Scientist: The binder covers a surface of ribosome-binding factor A from Chloroflexota made of an exposed strand, a neighbouring helix, the loop between them and part of the C-terminal helix.

The target sequence is: MYQRIDKINALLRQEISLIVAQEISDPRVSFTISVVNVETSRDLGLARVYVTDLGGAEHKMHAIEGLNSASNFIRRLLRKKINLKKIPALEFLDDNSIEEGALLSKKIDDLF

The starting minibinder, with 66 residues, is: SERRKLLYLFAKIYEERHGKVESMWETDNGSLVVKFEDGQLYVLKRPSEEEKDTLKRIVRELQRQQ

Backbone model:
Amino acid sequence: MYQRIDKINALLRQEISLIVAQEISDPRVSFTISVVNVETSRDLGLARVYVTDLGGAEHKMHAIEGLNSASNFIRRLLRKKINLKKIPALEFLDDNSIEEGALLSKKIDDLF
Amino acid sequence: SERRKLLYLFAKIYEERHGKVESMWETDNGSLVVKFEDGQLYVLKRPSEEEKDTLKRIVRELQRQQ
Repeated sequence: MYQRIDKINALLRQEISLIVAQEISDPRVSFTISVVNVETSRDLGLARVYVTDLGGAEHKMHAIEGLNSASNFIRRLLRKKINLKKIPALEFLDDNSIEEGALLSKKIDDLF
Repeated sequence: SERRKLLYLFAKIYEERHGKVESMWETDNGSLVVKFEDGQLYVLKRPSEEEKDTLKRIVRELQRQQ
């Protein structure tokens, strides 16, 4: 069970990343976007998609709004690309992993 | 610039977490995509020419490590 869900999460991470790169034109989704992690429920009803954005908190909030507004479109494209019985609904959420990178950037700036 | 520093920092973090850069390409809509060894993708949406040049140079530098 968990091994299959891990494979589904990895597949969704890659395919959603490609769709975001290639098919999303919403201007709120700009600069740097990365799908960091996907967590899919066991019944395949919902996938929480964690994304980063280097543009800061306000920029990230707008990017997540744009991705969520496109969630049904992204889900339709996934149905064409992935051979699963059920494609989960998508909820895009912010990821905090870039916060560590921002601290490193501050340290680098202090050196100059 | 600040964006240039962010691109360097982001690339280094991703290399540490996801392995070396496996490939990079430009999409039809002008995005630049970087793929890491573990399958993670990093997407730069609609970059300026300067941002593209910067990321390409970062990737070449990261790839020289072996």

How do they meet?

Colleague: All structures and binding effects here are computed, with none measured in a laboratory. The binder's third strand pairs with the target's backbone at Phe31 and Ile33. Its sheet covers the target helix around Ala21, while its first helix reaches the target's Leu54 and Leu104. Each variant is compared with the parent sequence, meaning the best design so far.

Scientist: What does glutamate in place of the binder's Asp53 do?

Colleague: Asp53, in the second helix, has no lasting target contact. The variant scores below the parent and has no reliably modelled binding position. The contacts don't explain why.

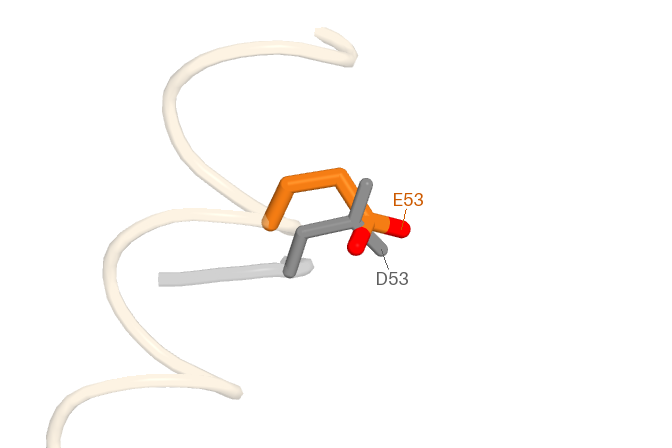
Glutamate in place of Asp53, with no target residue near enough to draw; close-ups show old side chains gray, new ones orange and target residues blue. Each close-up shows one of several predicted models, with close polar atoms joined by dashes; the text counts only contacts that most of the models share.

Scientist: And tryptophan in place of Arg3, with threonine in place of Ile13?

Colleague: Both are in the first helix, where Arg3 rests against target Phe31 and Ile13 has no stable partner on the target. The predicted effect is negative, and the docking is uncertain. Threonine may weaken the helix, or tryptophan may be too bulky.

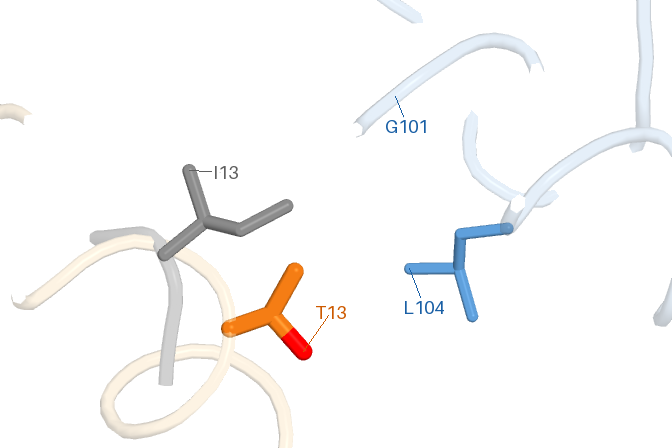
Threonine in place of Ile13, with target Gly101 and Leu104.

Scientist: What about valine in place of Leu41, phenylalanine in place of Leu44 and tyrosine in place of Lys45?

Colleague: On the third strand, Leu41 contacts target Ser17 and Leu18, its backbone bonding to Ser34, and Leu44 meets target Phe31. Lys45, in the following loop, hydrogen-bonds to the target backbone at Val20, Ala21, Ile24 and Phe31, and touches Val29 and Ser30. This variant is inferior by the score, with no dependable placement. Three interface positions change together, so none can be singled out.

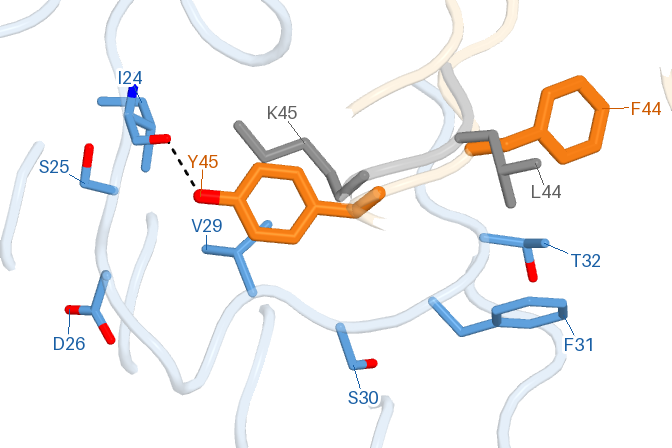
Tyrosine in place of Lys45 and phenylalanine in place of Leu44, with target Ile24 to Asp26 and Val29 to Thr32.

Scientist: Suppose we have asparagine in place of Ser31, isoleucine in place of Val43 and phenylalanine in place of Lys45?

Colleague: The binder's Ser31, on the second strand, bonds to the backbone of target Ala21. Val43 touches that alanine and pairs with target Ile33, while Lys45 has the contacts just described. The variant scores far above the parent and replaces it.

Asn31 keeps the bond, and Ile43 additionally reaches target Val20. Phe45 gives up lysine's side-chain bonds but keeps the backbone pairing, nestling among target Val20, Val29, Ser30 and Ile33. Binder Arg17 loses a bond to target Ser97. Fuller burial of this largely nonpolar patch probably helps, though the credit belongs to the set.

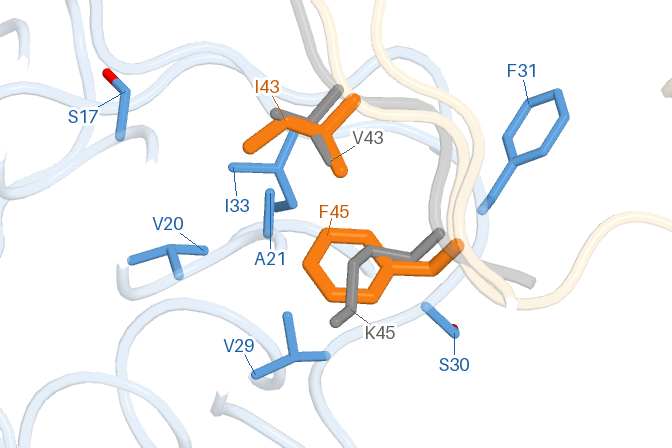
Phenylalanine in place of Lys45 and isoleucine in place of Val43, with target residues including Val20, Ala21, Val29 and Ile33.

Scientist: How about alanine in place of Phe10 and valine in place of Gln40?

Colleague: Phe10, in the first helix, leans on target Leu54. Gln40, on the third strand, hydrogen-bonds to target Arg13, Ser34 and the Val35 backbone. The predicted effect is positive, and both mutations are carried forward. The smaller side chains only graze those partners, while binder Phe45 gains contact with target Phe31. Valine's preference for strands, or relief of crowding, might outweigh the lost bonds.

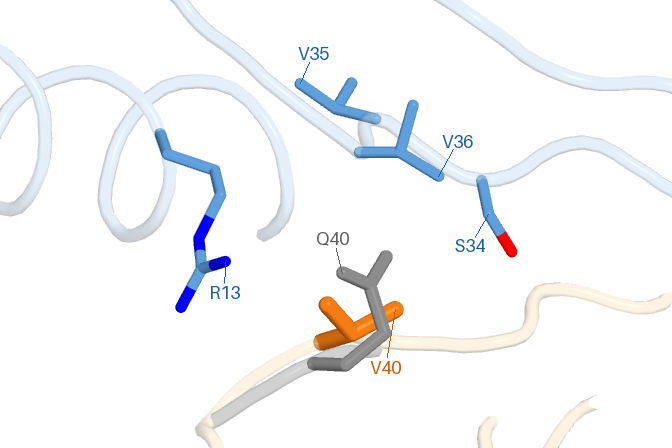
Valine in place of Gln40, with target Arg13, Ser34, Val35 and Val36.

Scientist: And glutamine in place of Tyr42?

Colleague: Tyr42 lies against target Thr32, midway along the paired strands. The variant is a better predicted binder and becomes the parent sequence. Gln42 hydrogen-bonds to Thr32, as does the backbone of binder Ile43 now, though binder Leu9 leaves target Ser105 and binder Phe45 loses its packing against target Phe31. A slimmer, polar side chain seems to suit the threonine's hydroxyl.

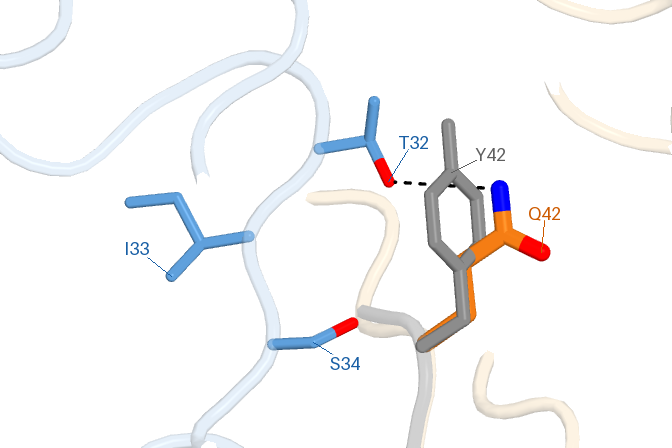
Glutamine in place of Tyr42, with target Thr32, Ile33 and Ser34.

Scientist: What happens with lysine in place of Asp28 and phenylalanine in place of Leu44?

Colleague: Asp28 is in a loop with no persistent target contact, and Leu44 sits against target Phe31. The variant is far inferior by the score. Lys28 also finds no steady partner, and Phe44 contacts target Thr32 instead of Phe31. The ring may fit poorly, or the charge reversal may disturb the binder's loop.

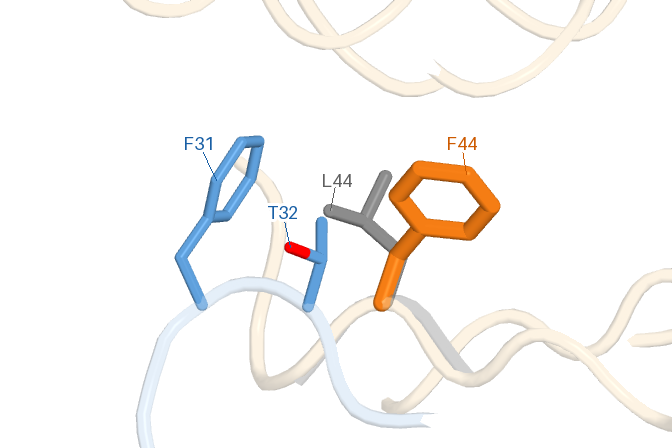
Phenylalanine in place of Leu44, with target Phe31 and Thr32.

Scientist: How does glutamate in place of Leu6 fare?

Colleague: Leu6, in the first helix, touches target Phe31 and Phe112. The predicted effect is negative. Glu6 holds neither ring, and binder Leu7 loses Phe31 too. Binder Gln42 and Ile43 lose their bonds to target Thr32, though Gln42 still rests against it. A charge is probably costly to bury in this aromatic patch.

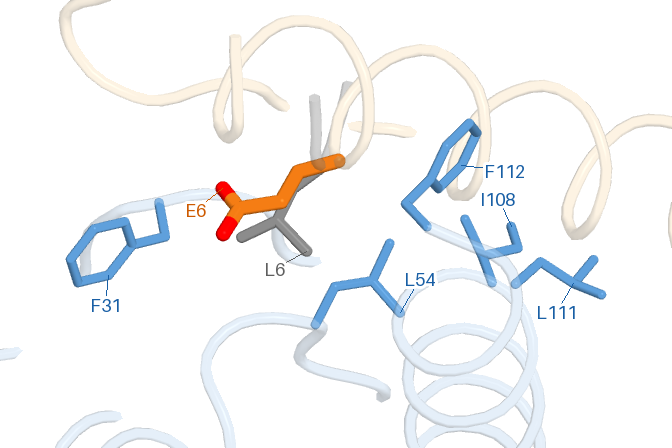
Glutamate in place of Leu6, with target Phe31, Leu54, Ile108, Leu111 and Phe112.

Scientist: And proline in place of Gln42?

Colleague: Gln42 supplies a hydrogen bond to target Thr32. This variant scores far below the parent, and no trustworthy complex emerges. Proline cannot make that side-chain bond and lacks a backbone NH, so it probably distorts the pairing strand as well.

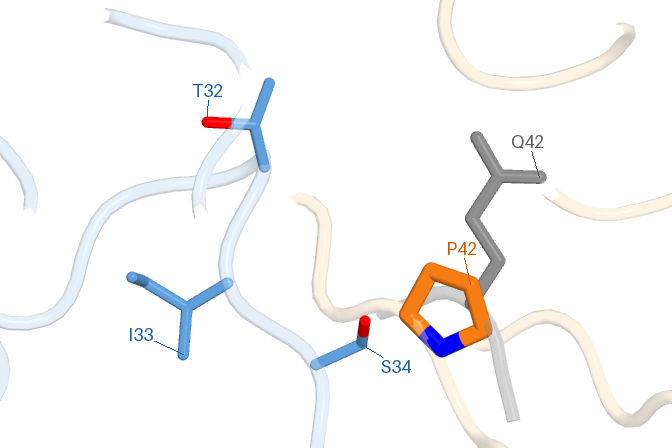
Proline in place of Gln42, with target Thr32, Ile33 and Ser34.

Scientist: What of lysine in place of Asp28, methionine in place of Leu41 and phenylalanine in place of Leu44?

Colleague: Asp28 has no steady partner, Leu41 covers target Ser17 and Leu18, and Leu44 meets target Phe31. The result is a much poorer predicted binder. Met41 keeps leucine's contacts, Lys28 remains free, Phe44 again moves to target Thr32, and binder Leu9 gains target Ile108. Lys28 and Phe44 already do badly without methionine, which casts suspicion on that pair.

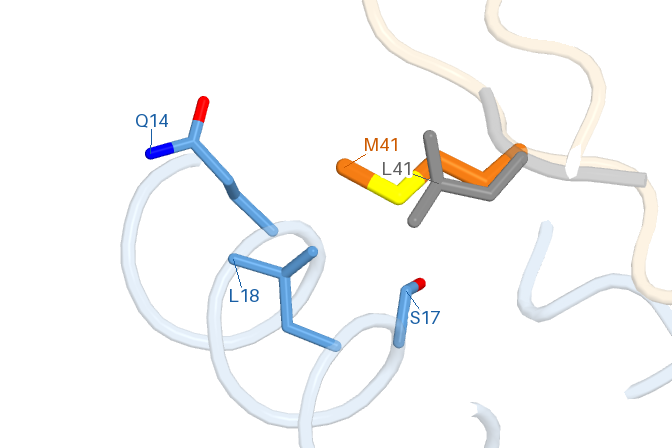
Methionine in place of Leu41, with target Gln14, Ser17 and Leu18.

Scientist: Take methionine in place of Leu6, glycine in place of His18 and glycine in place of Ile43. What then?

Colleague: In the first helix, Leu6 contacts target Phe31 and Phe112, and His18 brushes target Val36. Ile43 covers target Val20 and Ala21 while its backbone bonds to Thr32 and Ile33. The predicted effect is strongly negative, with the binder's position unresolved. Glycines could loosen both helix and strand, and Gly43 has no side chain for packing.

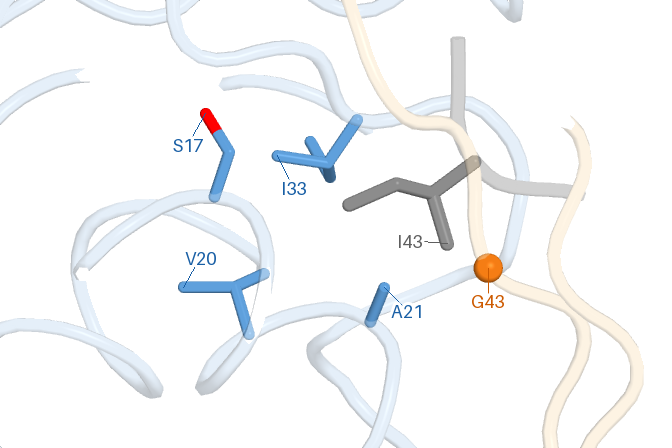
Glycine in place of Ile43, with target Ser17, Val20, Ala21 and Ile33.

Scientist: And isoleucine in place of Leu6, tyrosine in place of Arg17 and glutamate in place of Asp38?

Colleague: Leu6 meets the target's two phenylalanines, Arg17 in the same helix lies along target Ile98, and the loop residue Asp38 bonds through its backbone to target Arg13. By the score, the variant is greatly inferior. Its placement is unreliable, leaving the cause unclear despite two seemingly conservative mutations.

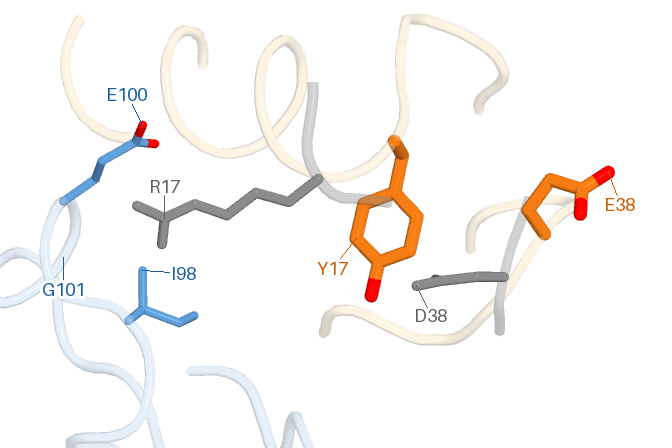
Tyrosine in place of Arg17 and glutamate in place of Asp38, overlaid on the parent's pose, with target Ile98, Glu100 and Gly101.

Scientist: What about phenylalanine in place of Arg3, glutamine in place of Glu16 and alanine in place of Gly39?

Colleague: Arg3 touches target Phe31, Glu16 in the same helix has no lasting target contact, and Gly39 skims target Arg13. The variant scores far below the parent and lacks a convincing docked arrangement. Gly39 begins the third strand and might need a backbone shape that alanine resists.

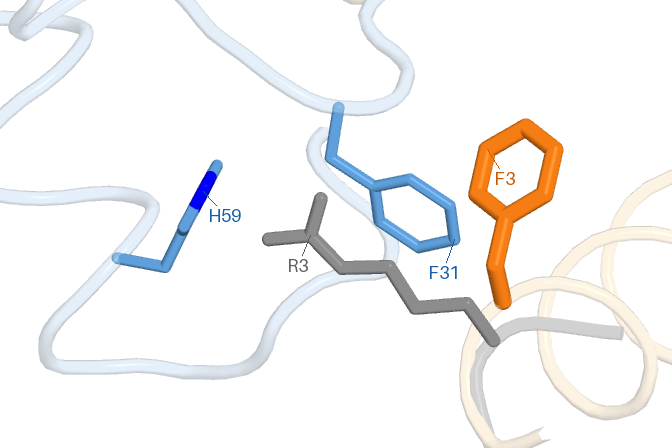
Phenylalanine in place of Arg3, overlaid on the parent's pose, with target Phe31 and His59.

Scientist: How do valine in place of Ile13, glutamine in place of Thr27 and leucine in place of Arg46 combine?

Colleague: Ile13 now contacts target Leu104, and Thr27, on the first strand, meets target Ala21 and Gln22. The loop residue Arg46 bonds to the backbone of target Val29. The predicted effect is large and negative, and the complex is uncertain. Leucine's side chain cannot hydrogen-bond and valine has less reach, so either could contribute.

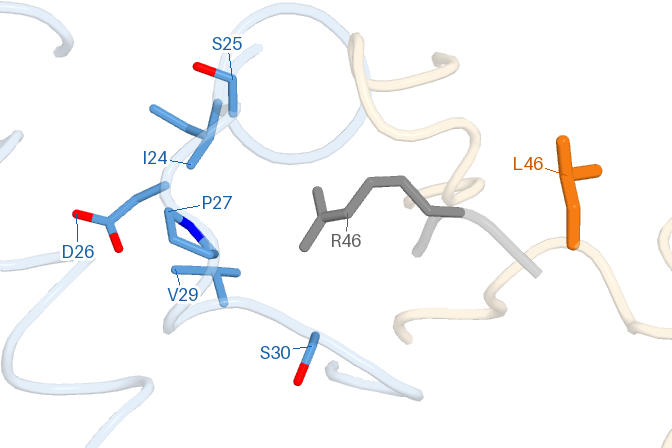
Leucine in place of Arg46, overlaid on the parent's pose, with target Ile24 to Pro27, Val29 and Ser30.

Scientist: And leucine in place of Ala10, aspartate in place of Glu16 and leucine in place of Asn29?

Colleague: Ala10 now sits against target Leu54, Glu16 has no steady partner, and the loop residue Asn29 bonds to the backbone of target Ala21 and Gln22. This is a far poorer predicted binder, with no well-defined position. Leu29 may leave the end of that target helix without a polar partner, and aspartate may weaken the binder's helix.

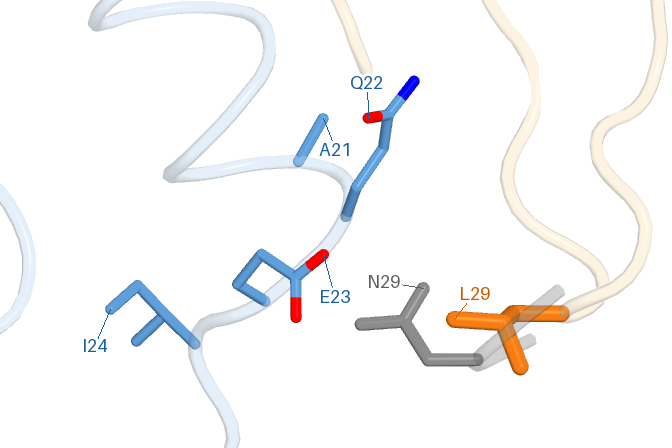
Leucine in place of Asn29, overlaid on the parent's pose, with target Ala21 to Ile24.

Scientist: What does methionine in place of Leu41 do alone?

Colleague: Leu41 covers target Ser17 and Leu18, with a backbone bond to Ser34. The variant scores about level with the parent, which stays. Met41 preserves all those contacts, suggesting that either nonpolar side chain fits and strengthening the case against the Lys28 and Phe44 pair.

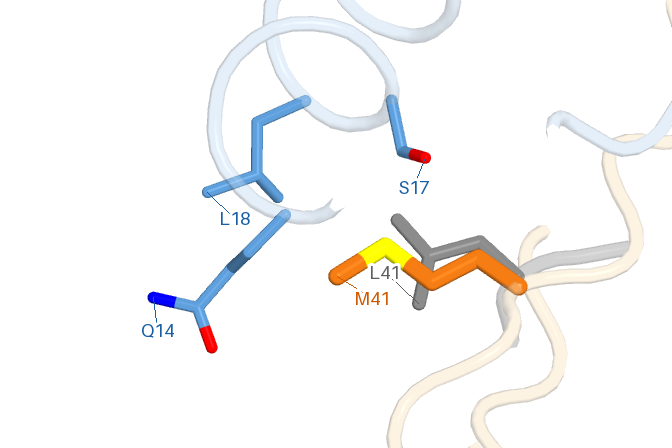
Methionine in place of Leu41 alone, with target Gln14, Ser17 and Leu18.

Scientist: And serine in place of Asn29, with leucine in place of Ile43?

Colleague: Both contact the target helix, Asn29 at Ala21 and Gln22, and Ile43 at Val20 and Ala21. The variant is much inferior by the score, and its docking is doubtful. Serine may be too short for asparagine's bonds, while leucine lacks the branching near the backbone that helps valine and isoleucine favor strands.

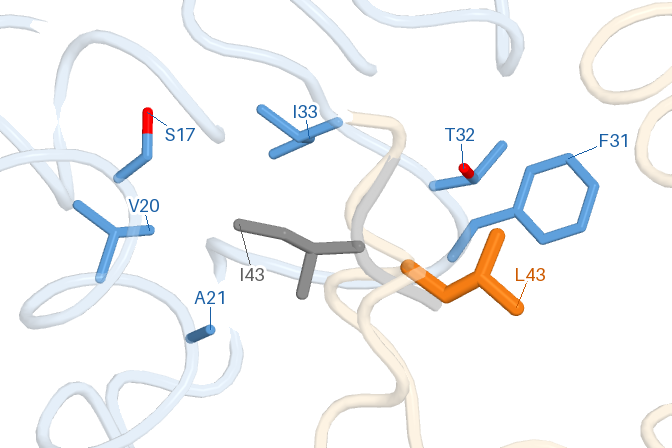
Leucine in place of Ile43, overlaid on the parent's pose, with target Ser17, Val20, Ala21 and Phe31 to Ile33.

Scientist: What about asparagine in place of Tyr14 and valine in place of Arg46?

Colleague: Tyr14, in the first helix, both rests on and hydrogen-bonds to target Ser34, and Arg46 bonds to the target's Val29 backbone. The predicted effect is strongly negative. Asn14 scarcely reaches Ser34, Val46 has no stable contact, and the binder shifts. Target Phe31 loses binder Arg3, Leu6 and Leu7 but gains Phe45 and Glu51, while binder Ile13 picks up target Leu54. Removing two anchors plausibly lets the binder slip.

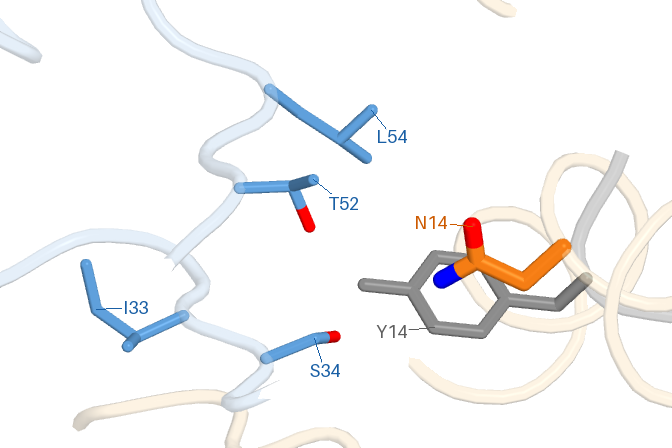
Asparagine in place of Tyr14, with target Ile33, Ser34, Thr52 and Leu54.

Scientist: Which design is best overall?

Colleague: The one carrying Ala10, Asn31, Val40, Gln42, Ile43 and Phe45. It scores far above the start, with a confidently predicted interface.

Its sequence is: SERRKLLYLAAKIYEERHGKVESMWETDNGNLVVKFEDGVLQILFRPSEEEKDTLKRIVRELQRQQ

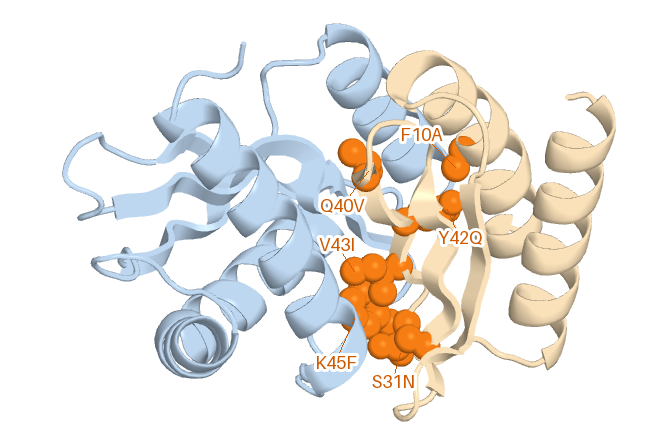
The whole final complex, with the target pale blue, the binder pale orange and side chains that differ from the start as orange spheres.

Scientist: So what does this target want from a binder?

Colleague: The predictions favor a strand paired with the target from Phe31 to Ser34. On the binder, that means leucine or methionine at 41, polar glutamine at 42, and the nonpolar Ile43 and Phe45 around target Val20. Leu6 and Leu44 cover target Phe31, and the smaller Ala10 and Val40 do well together. Tyr14, Asn29, Asn31 and Arg46 supply the surrounding hydrogen bonds.

The predictions disfavor glutamate at 6, proline at 42, and Lys28 combined with Phe44. Glycine or leucine at 43, and replacing Tyr14, Asn29 or Arg46, also look risky, though that evidence comes only from combined mutations.